# Mutations in a nanobody designed against an anti-sigma factor antagonist

The target was an anti-sigma factor antagonist from the Bacteroidota/Chlorobiota group: MNLTIEHNEDITILKVNEKKITSENSSTLKAKLLIEAQPNIRALIIDLSKVENIDSSGFGAFLLADRQLREHYIPTIIVGLNENVKYLFEILKLDRVFEIYNTVEEAIASL

The starting nanobody, numbered sequentially along its chain, was: QVQLVESGGGLVQAGGSLRLSCAASGRTDRIRLMAWFRQAPGKEREFVAAVTRNGITNYADSVKGRFTISRDNAKNTVFLQMNSLKPEDTAVYYCAAAVRVNDYYEPEDFEYWGQGTQVTVSS

Structure prediction before any mutation:
């Protein structure tokens, strides 16, 4: 699975460089997210700007990382949703769970 | 690890004004949203106003135009200026703080709460 991970001080930014998040690659994504969901970070930013579709296993990976981080009052933030993926977040009510911004820069400014 | 202390409540006649203050202390570096809620006797706690660390505000419809929320980031203090007070504004006012920015403003979205300050508006 093609991922880019950046550590900007205490902010971790994980970019998914895949068009689709499916059951074929979501276990790798989940493992990486859980590694990065550390109790000493200020936020985990998940950049989905290249992602065109996500299935239920992909959303499950984000939710598990968020559950781990919530124990430490650390937000999981989603950036870069296209219209299709944004619609999926909305119908699943995940816009209640995750903060959503257009860009990494906007997400960092909110911190 | 965050403590919130409200002040400024009291008794005021209808049409009057009060200014509430909420001082935050402790681990305030993670606080990204501060808000006021209120609870009248026999009613559920309801949202009044909120402000983000970067100054974005939101208000309940019932107080819009009458109440103004503001914050002093240097002192970790949030204020609620309440003008044109009505008897229905009578409630205990609670300061709340959250580490996540949200726009639903439900009590469960806030991790930290003060003990409240009474506001009583007489007719």
């Amino acid at each position: 699975m093609n991922l880019t991970i950046e550590h900007n001080e205490d902010i971790t930014i994980l970019k998914v460089n895949e068009k689709k998040i499916t059951s074929e690659n979501s276990s790798t994504l989940k493992a990486k997210l859980l590694i990065e969901a550390q109790p000493n970070i200020r936020a985990l930013i998940i950049d989905l700007s290249k992602v065109e579709n996500i299935d239920s296993s992909g959303f499950g990976a984000f939710l598990l990382a968020d559950r781990q981080l919530r124990e430490h009052y650390i937000p999981t933030i989603i950036v870069g949703l296209n219209e299709n993926v944004k619609y999926l977040f909305e119908i699943l009510k995940l816009d209640r769970v995750f903060e959503i911004y257009n860009t990494v820069e906007e997400a960092i400014a909110s911190l | 690890q965050v403590q919130l202390v409200e002040s400024g409540g009291g008794l005021v006649q209808a049409g009057g004004s009060l200014r509430l203050s909420c001082a935050a202390s402790g681990r305030t570096d993670r606080i990204r949203l501060m808000a006021w809620f209120r609870q009248a006797p026999g009613k559920e706690r309801e949202f009044v106003a909120a402000v983000t660390r970067n100054g974005i505000t939101n208000y309940a419809d019932s107080v819009k135009g009458r109440f103004t929320i503001s914050r002093d980031n240097a002192k970790n203090t949030v204020f609620l200026q309440m003008n044109s007070l009505k008897p229905e504004d009578t409630a205990v006012y609670y300061c709340a703080a959250a580490v996540r920015v949200n726009d639903y403003y439900e009590p469960e979205d806030f991790e930290y709460w003060g003990q409240g300050t009474q506001v009583t508006v007489s007719s």

Every structure and binding outcome described here came from computation, and none was measured.

Design 1. In this binder, Arg32Tyr, Arg100Trp, Tyr104Asp and Tyr112Ile greatly reduced predicted binding relative to the starting nanobody, which served as the parent sequence. In the parent, Arg32 of CDR1 formed a salt bridge with target Glu99, hydrogen-bonded to target Ser110 and rested against target Leu111. In CDR3, Arg100 hydrogen-bonded to the backbone of target Val97, Tyr104 engaged target Asp95 and Arg96, and Tyr112 grazed target Tyr73. The mutant could not be placed reliably on the target, so its new contacts were unknown, and no single mutation could be blamed.

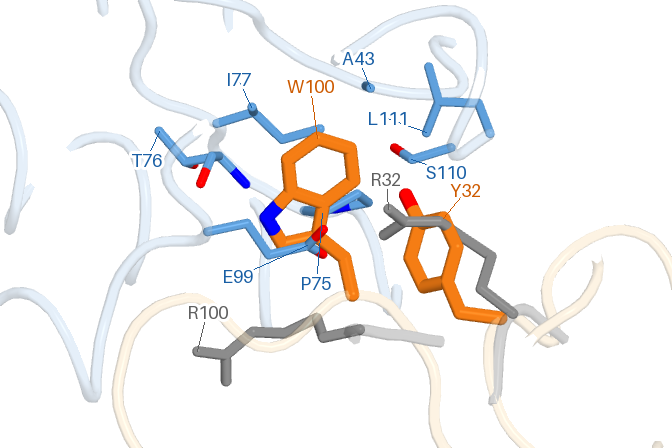
Arg100Trp and Arg32Tyr are overlaid on the parent pose near target Pro75, Glu99, Ser110 and Leu111, with old side chains in gray, new ones in orange and target residues in blue. Dashes in these pictures mark polar contacts in a single prediction; the description keeps to bonds found in a majority of the models.

Design 2. Bearing Arg30Ser, Arg100Trp, Tyr104Pro and Glu108Asp, the binder was predicted to bind far less strongly than the parent sequence. Arg30 of CDR1 had hydrogen-bonded to the backbone of target His72, and Glu108 of CDR3 had formed a salt bridge with target Arg96. Both side chains were shortened, while those that had bonded to target Val97 and Asp95 were replaced as well. No dependable arrangement of the complex emerged to show which change mattered most.

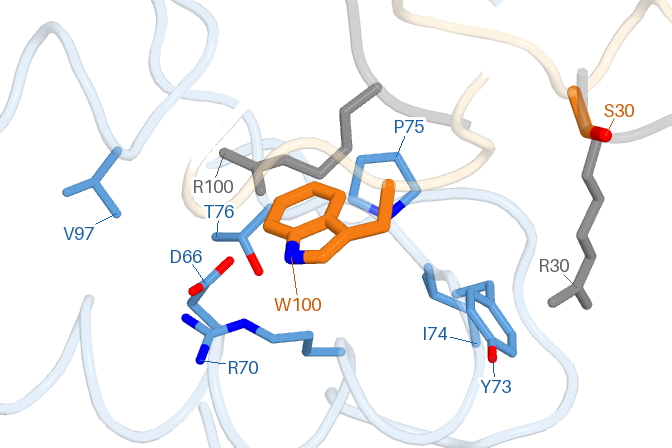
Arg100Trp and Arg30Ser are shown with target Arg70, Tyr73, Pro75 and Val97.

Design 3. It seemed that Arg32Tyr alone left predicted affinity far lower than that of the parent sequence. The binding orientation also became uncertain. Tyrosine can donate a hydrogen bond, but it has no positive charge to pair with target Glu99, and its rigid ring is a poor stand-in for a flexible arginine. The likely inference was that binder Arg32 acted as an anchor by holding target Glu99 and Ser110 at once.

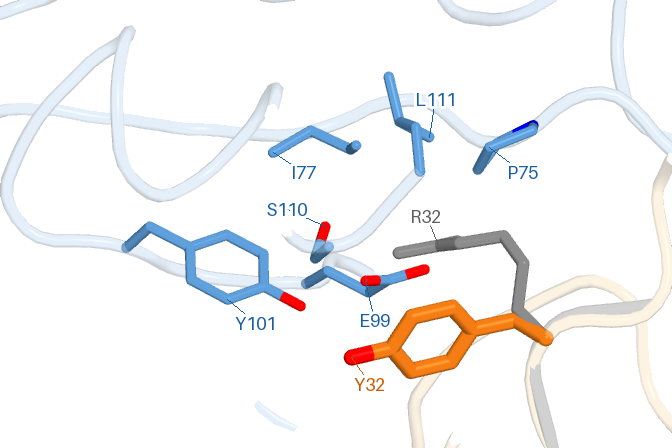
Arg32Tyr is overlaid on the parent pose beside target Glu99, Ser110 and Leu111.

Design 4. After Arg32Ser and Val101Arg, the binder showed a large loss in computed affinity relative to the parent sequence. Serine was probably too short to reach the partners of binder Arg32, and it carried no charge. Val101 of CDR3 had hydrogen-bonded to target Glu99 through its own backbone, so the new arginine was introduced near that acid, yet it did not rescue the design. Without a trustworthy model of the complex, its separate effect stayed unknown.

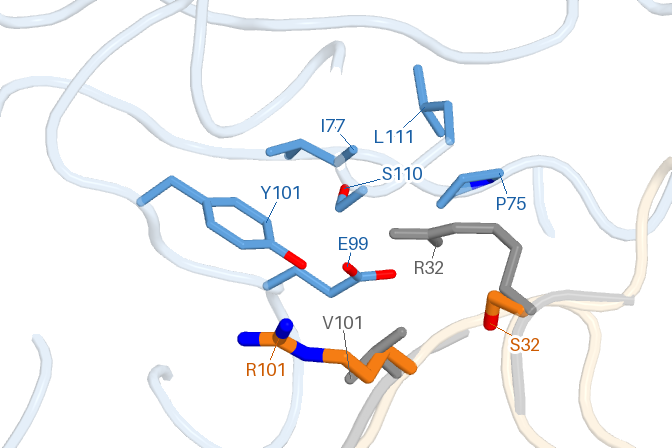
Arg32Ser and Val101Arg are overlaid on the parent pose near target Glu99, Tyr101 and Ser110.

Design 5. As far as predicted binding went, Arg53Lys was about neutral. Arg53 of CDR2 had only brushed target Leu111. The lysine settled against that leucine, but it also lay near the like charge of target Arg42, and binder Tyr104 lost its hydrogen bond to target Asp95. These small changes may have cancelled out, and the parent sequence was kept.

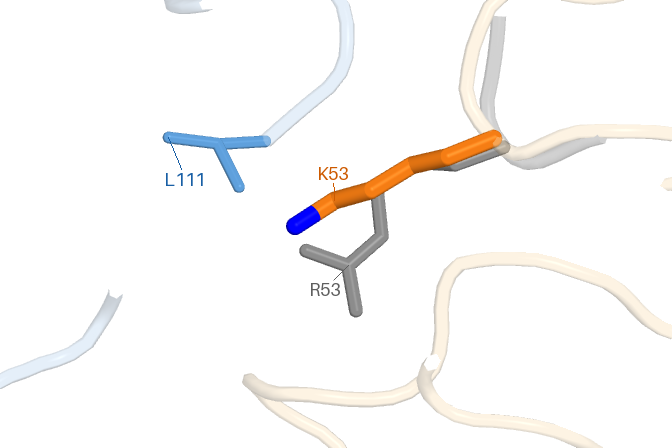
Arg53Lys is shown beside target Leu111.

Design 6. After Arg100Ile, the predicted affinity was lower than that of the parent sequence. Binder Arg100 had lain against target Arg70 and Pro75, which put two positive charges close together. Isoleucine removed that possible repulsion, but its side chain could not hydrogen-bond to the backbone of target Val97, and the mutant had no well-defined position on the target. The arginine's reach and bonding apparently outweighed the cost of its charged neighbour.

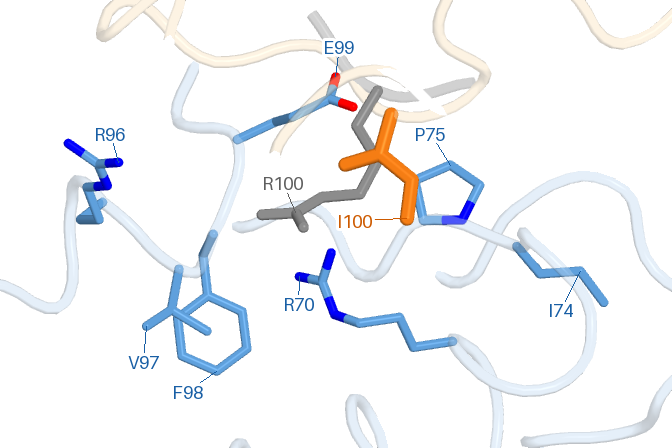
Arg100Ile is shown with target Arg70, Pro75, Val97 and Glu99.

Design 7. In this binder, Val99Tyr greatly boosted predicted binding over the parent sequence. Val99 of CDR3 had contacted only Tyr73 of the target, whereas the tyrosine spread across Tyr73, Ile74 and Pro75 of the same target loop. A broad aromatic ring plausibly covered this largely nonpolar surface better than a small branched side chain could. The gain came even though binder Arg100 no longer leaned on target Arg70. This design became the parent sequence.

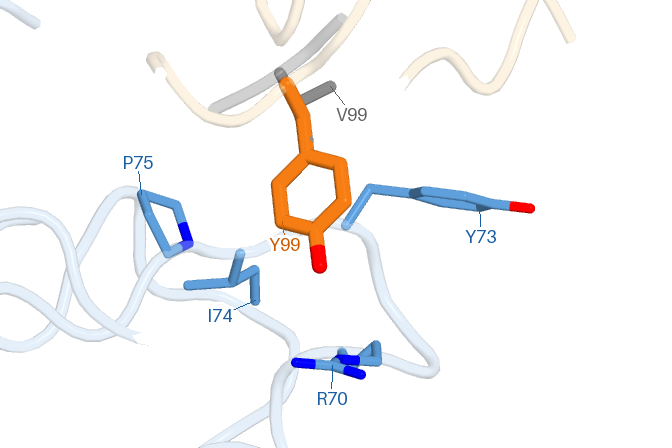
Val99Tyr is shown with target Arg70, Tyr73, Ile74 and Pro75.

Design 8. Bearing Asn54Ser and Arg100Tyr, the binder was expected to bind far less strongly than the new parent sequence. Asn54 of CDR2 had made only glancing contact with target Ala109 and Ser110, while binder Arg100 had retained its bond to the backbone of target Val97. Losing the arginine was the likelier cause, given design 6, but the mutations were not separated and the modelled complex was unreliable.

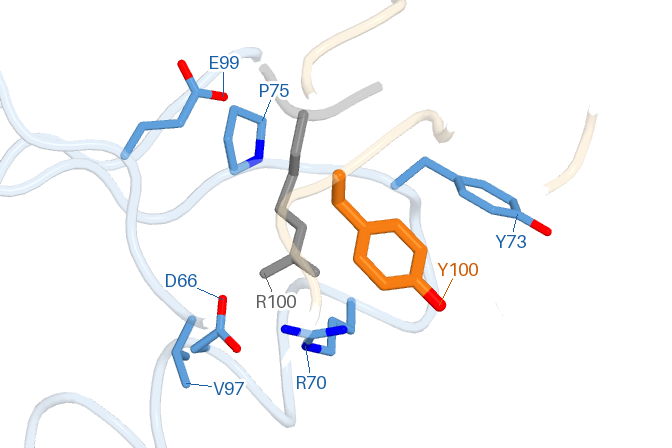
Arg100Tyr is shown with target Asp66, Arg70, Val97 and Glu99.

Design 9. It appeared that Arg100His left computed affinity lower than in the parent sequence. The shorter histidine only skimmed target Arg70, Val97 and Glu99, and the hydrogen bond to the Val97 backbone was gone. Binder Asn102 gained a contact with target Arg96, which was evidently not enough to compensate. Polarity alone therefore seemed insufficient at binder position 100, where the donor also had to reach its partner.

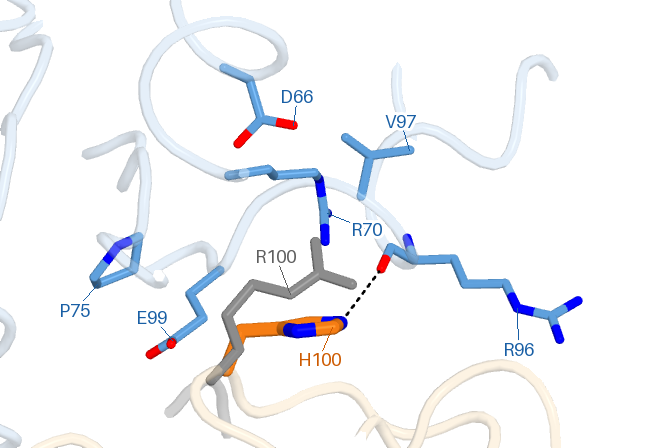
Arg100His is shown with target Arg70, Arg96, Val97 and Glu99.

Design 10. After Asn54Val, Tyr99Met, Arg100His and Val101His, the binder showed a large loss in predicted affinity relative to the parent sequence. Several contacts formed: binder Val54 met target Ser110, His100 hydrogen-bonded to target Arg70, and His101 lay against target Glu99 while keeping its backbone bond. However, Met99 reached only Tyr73 in the target loop, the bond to target Val97 disappeared, and binder Arg30 and Glu111 lost their packing against that loop. The new contacts were apparently worth less than those surrendered.

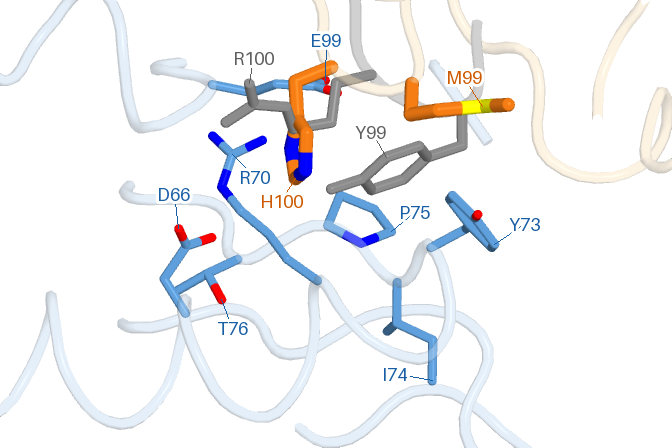
Arg100His and Tyr99Met are shown with target Arg70, Tyr73, Ile74 and Pro75.

Design 11. For predicted binding, the combination of Arg32Tyr, Arg53Lys, Asn54Ser and Arg100Thr was strongly detrimental compared with the parent sequence. It removed both the arginine that paired with target Glu99 and the one that bonded to target Val97, and no convincing complex was obtained. Arg32Tyr had been damaging by itself in design 3, so this result said little about the two CDR2 mutations.

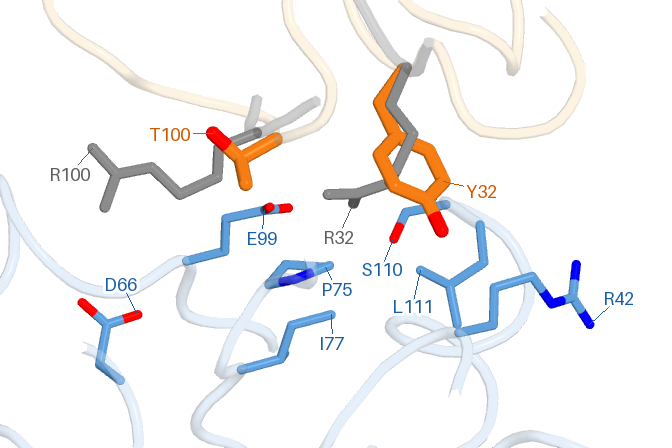
Arg32Tyr and Arg100Thr are overlaid on the parent pose near target Pro75, Glu99, Ser110 and Leu111.

Design 12. After Arg30Ile, Tyr99Phe, Tyr104Arg and Tyr112Pro, the modelled affinity was lower than that of the parent sequence. Binder Ile30 traded contacts with target His72 and Ile74 for one with Tyr73. Binder Phe99 kept target Tyr73 but lost Ile74 and Pro75, while binder Pro112 made no stable contact. Binder Arg104 brought a positive charge next to target Arg96. Reduced loop coverage and charge repulsion were both plausible causes, and a new salt bridge from binder Arg100 to target Asp66 did not offset the loss.

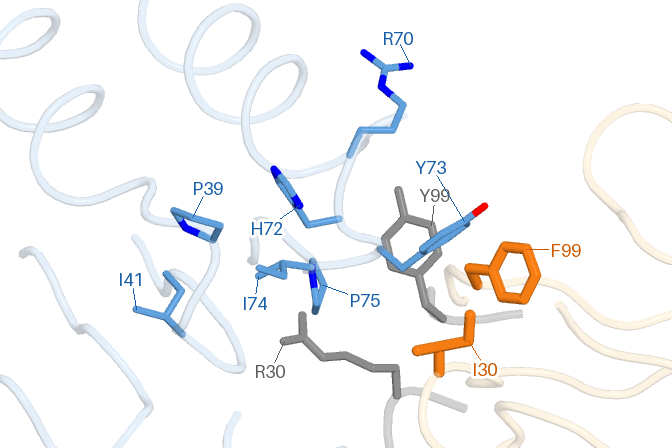
Tyr99Phe and Arg30Ile are shown with target His72, Tyr73, Ile74 and Pro75.

Design 13. In this binder, Tyr99Met and Arg100Tyr sharply reduced predicted binding relative to the parent sequence. These adjacent CDR3 positions had covered the target loop from Tyr73 to Pro75 and bonded to the backbone of target Val97. A tyrosine one position further along apparently could not replace that pairing, although the mutant's placement was too uncertain to reveal its contacts.

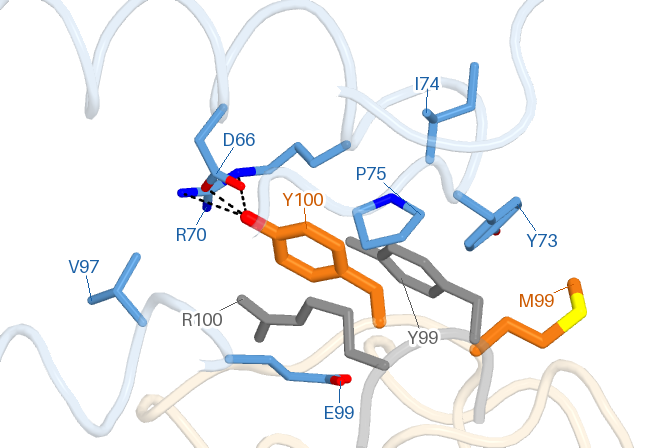
Arg100Tyr and Tyr99Met are shown with target Tyr73, Ile74, Pro75 and Val97.

Design 14. Bearing Tyr99Leu and Arg100Gln, the binder was predicted to bind much less strongly than the parent sequence. Binder Leu99 touched only target Tyr73, as valine, methionine and phenylalanine had done. Binder Gln100 hydrogen-bonded to the backbone of target Arg70 instead of Val97, and lay against target Arg70 and Tyr73. The whole nanobody also sat differently, suggesting that the original pair helped set its orientation.

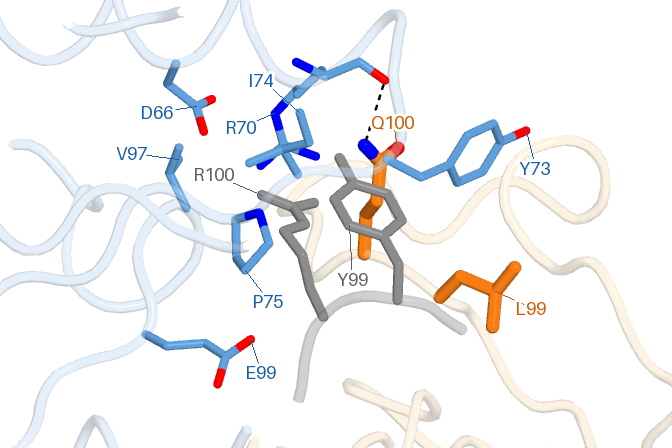
Arg100Gln and Tyr99Leu are shown with target Arg70, Tyr73, Pro75 and Val97.

Design 15. It seemed that Arg32Asn, Asn54Ser, Tyr99His and Tyr104Leu left expected affinity far below that of the parent sequence. Neutral asparagine could not preserve the salt bridge to target Glu99, and the tyrosines that had rested on the target's Tyr73 loop and on its Arg96 were both replaced. The prediction gave no credible binding geometry, and the damage could not be divided among the mutations.

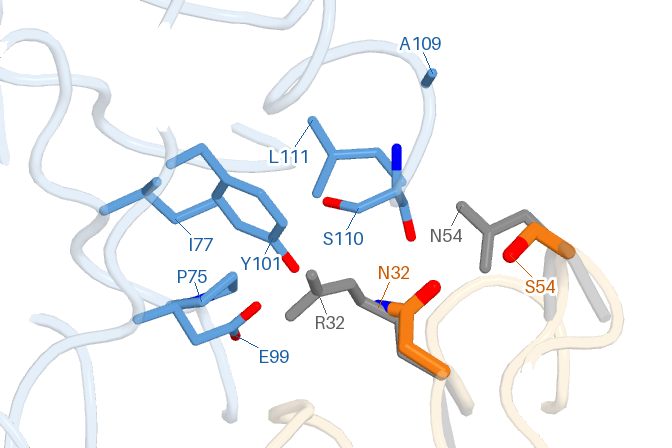
Arg32Asn and Asn54Ser are overlaid on the parent pose near target Glu99, Ala109, Ser110 and Leu111.

Design 16. After Tyr99Met, Arg100Glu, Val101Leu and Tyr104Pro, the binder showed a steep loss in computed affinity relative to the parent sequence. The replaced CDR3 residues had engaged the target's Tyr73 loop, Val97, Glu99 and Arg96, respectively. The new glutamate may have been repelled by target Glu99, and proline may have distorted CDR3 by restricting its backbone. Both ideas remained conjecture because the complex was poorly defined.

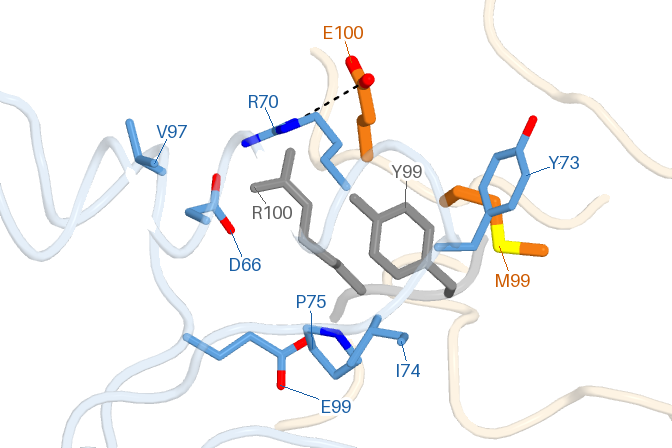
Tyr99Met and Arg100Glu are shown with target Asp66, Tyr73, Val97 and Glu99.

Design 17. As far as predicted binding went, Asn54His with Asn102Thr was beneficial compared with the parent sequence. Where binder Asn54 had scarcely reached the target, His54 hydrogen-bonded to the backbone of target Ala109, Ser110 and Leu111 and nestled against Ser110. Its ring, able to donate and accept hydrogen bonds, plausibly suited this end of the target chain. In CDR3, Thr102 lightly touched target Asp95, Arg96, Phe98 and Glu99, where asparagine had made no lasting contact. Binder Arg100 also gained a bond to the backbone of target Arg96, and binder Arg30 and Tyr104 gained packing against target Tyr73 and Asp95, respectively. The contacts pointed toward His54, but neither mutation was tested alone. Both entered the parent sequence.

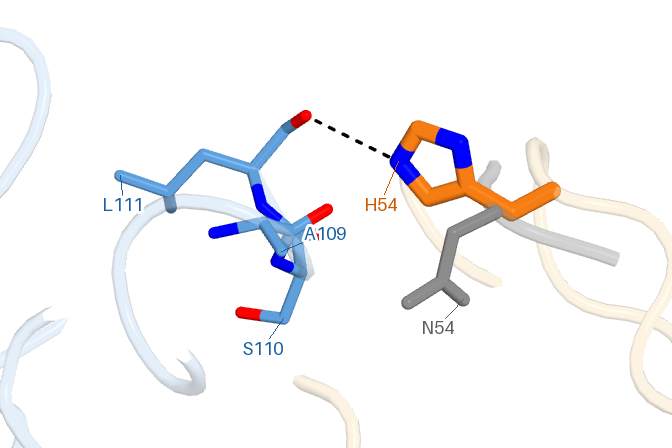
Asn54His is shown with target Ala109, Ser110 and Leu111.

Design 18. After His54Asn, Tyr104His, Tyr105Phe and Glu111Asp, the predicted affinity was lower than that of the updated parent sequence. Binder Asn54 retained only the backbone bond to target Ala109. Binder His104 lay against target Arg96 but lost Asp95, and binder Glu108 lost its packing against that arginine. Neither Phe105 nor Asp111 of CDR3 contacted the target consistently. The result fitted a useful role for His54, though the accompanying mutations prevented a firm assignment.

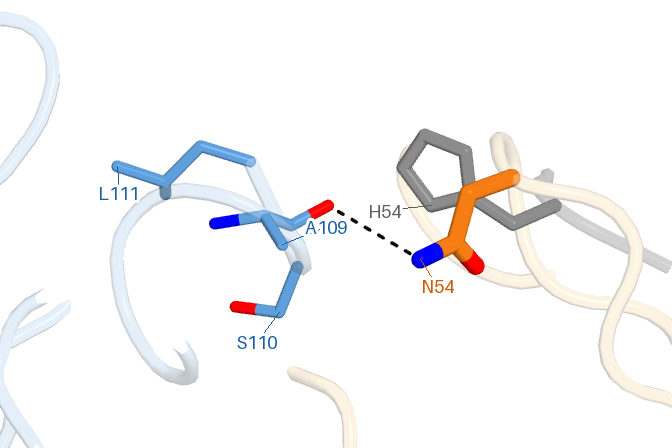
His54Asn is shown with target Ala109, Ser110 and Leu111.

Design 19. In this binder, Arg30Ile, Leu33Arg, Tyr104His and Glu111Asp boosted predicted binding over the parent sequence. Binder Ile30 rested on target Tyr73, as the arginine had, and binder His104 preserved the hydrogen bond to target Asp95 and the packing against Asp95 and Arg96. Binder Arg33 and Asp111 made no persistent contact, and binder Arg100 lost its bond to the backbone of target Arg96. The contacts thus did not explain the gain. Still, Tyr104His and Glu111Asp had also appeared in design 18, which made His54Asn a stronger suspect there. All four mutations were carried forward.

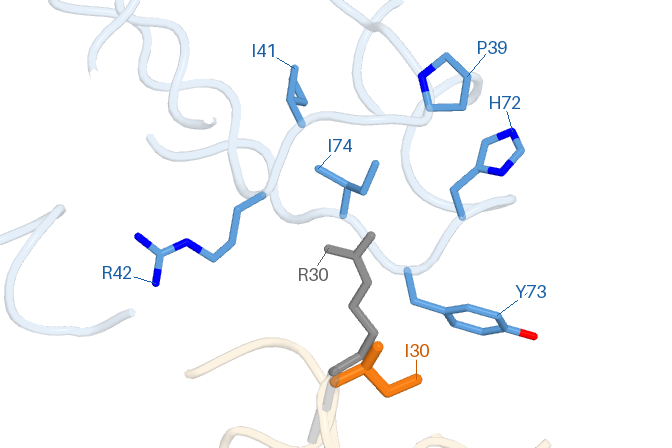
Arg30Ile is shown with target His72, Tyr73 and Ile74.

Design 19 was the best overall, with a confidently modelled interface and far better predicted binding than the starting nanobody. It carried Arg30Ile, Leu33Arg, Asn54His, Val99Tyr, Asn102Thr, Tyr104His and Glu111Asp.

Its sequence was: QVQLVESGGGLVQAGGSLRLSCAASGRTDIIRRMAWFRQAPGKEREFVAAVTRHGITNYADSVKGRFTISRDNAKNTVFLQMNSLKPEDTAVYYCAAAYRVTDHYEPEDFDYWGQGTQVTVSS

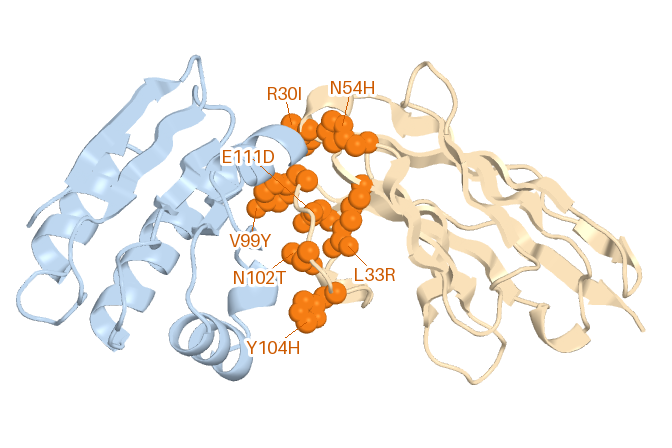
The whole final complex is shown with the target in pale blue, the binder in pale orange and the side chains that differ from the start as orange spheres.

Against this target, the predictions favored a binder with two long, positively charged hydrogen-bond donors: Arg32 for target Glu99 and Ser110, and Arg100 for the backbone of target Val97. They favored tyrosine at binder position 99, the only residue seen there to span target Tyr73, Ile74 and Pro75. In the final complex, binder Gln1, Ile30 and Tyr112 also gathered around target Tyr73. Histidine at binder position 54 appeared to suit the backbone of target Ala109 to Leu111, although that evidence came from combined mutations. The remaining support came from the backbone of binder Val101 bonding to target Glu99, a polar ring such as histidine or tyrosine at binder position 104 facing target Asp95 and Arg96, and the acidic binder Asp109 pairing with target Arg96.

The predictions disfavored every design that replaced binder Arg32, Arg100 or, once it was present, Tyr99, even when new contacts formed. Proline, leucine and charged side chains at binder position 104 appeared only in poorer designs, always alongside other mutations, and so warranted a more tentative caution. The favored course was to keep both arginines while covering more of the target's Tyr73 loop and bonding to the backbone at the end of its chain.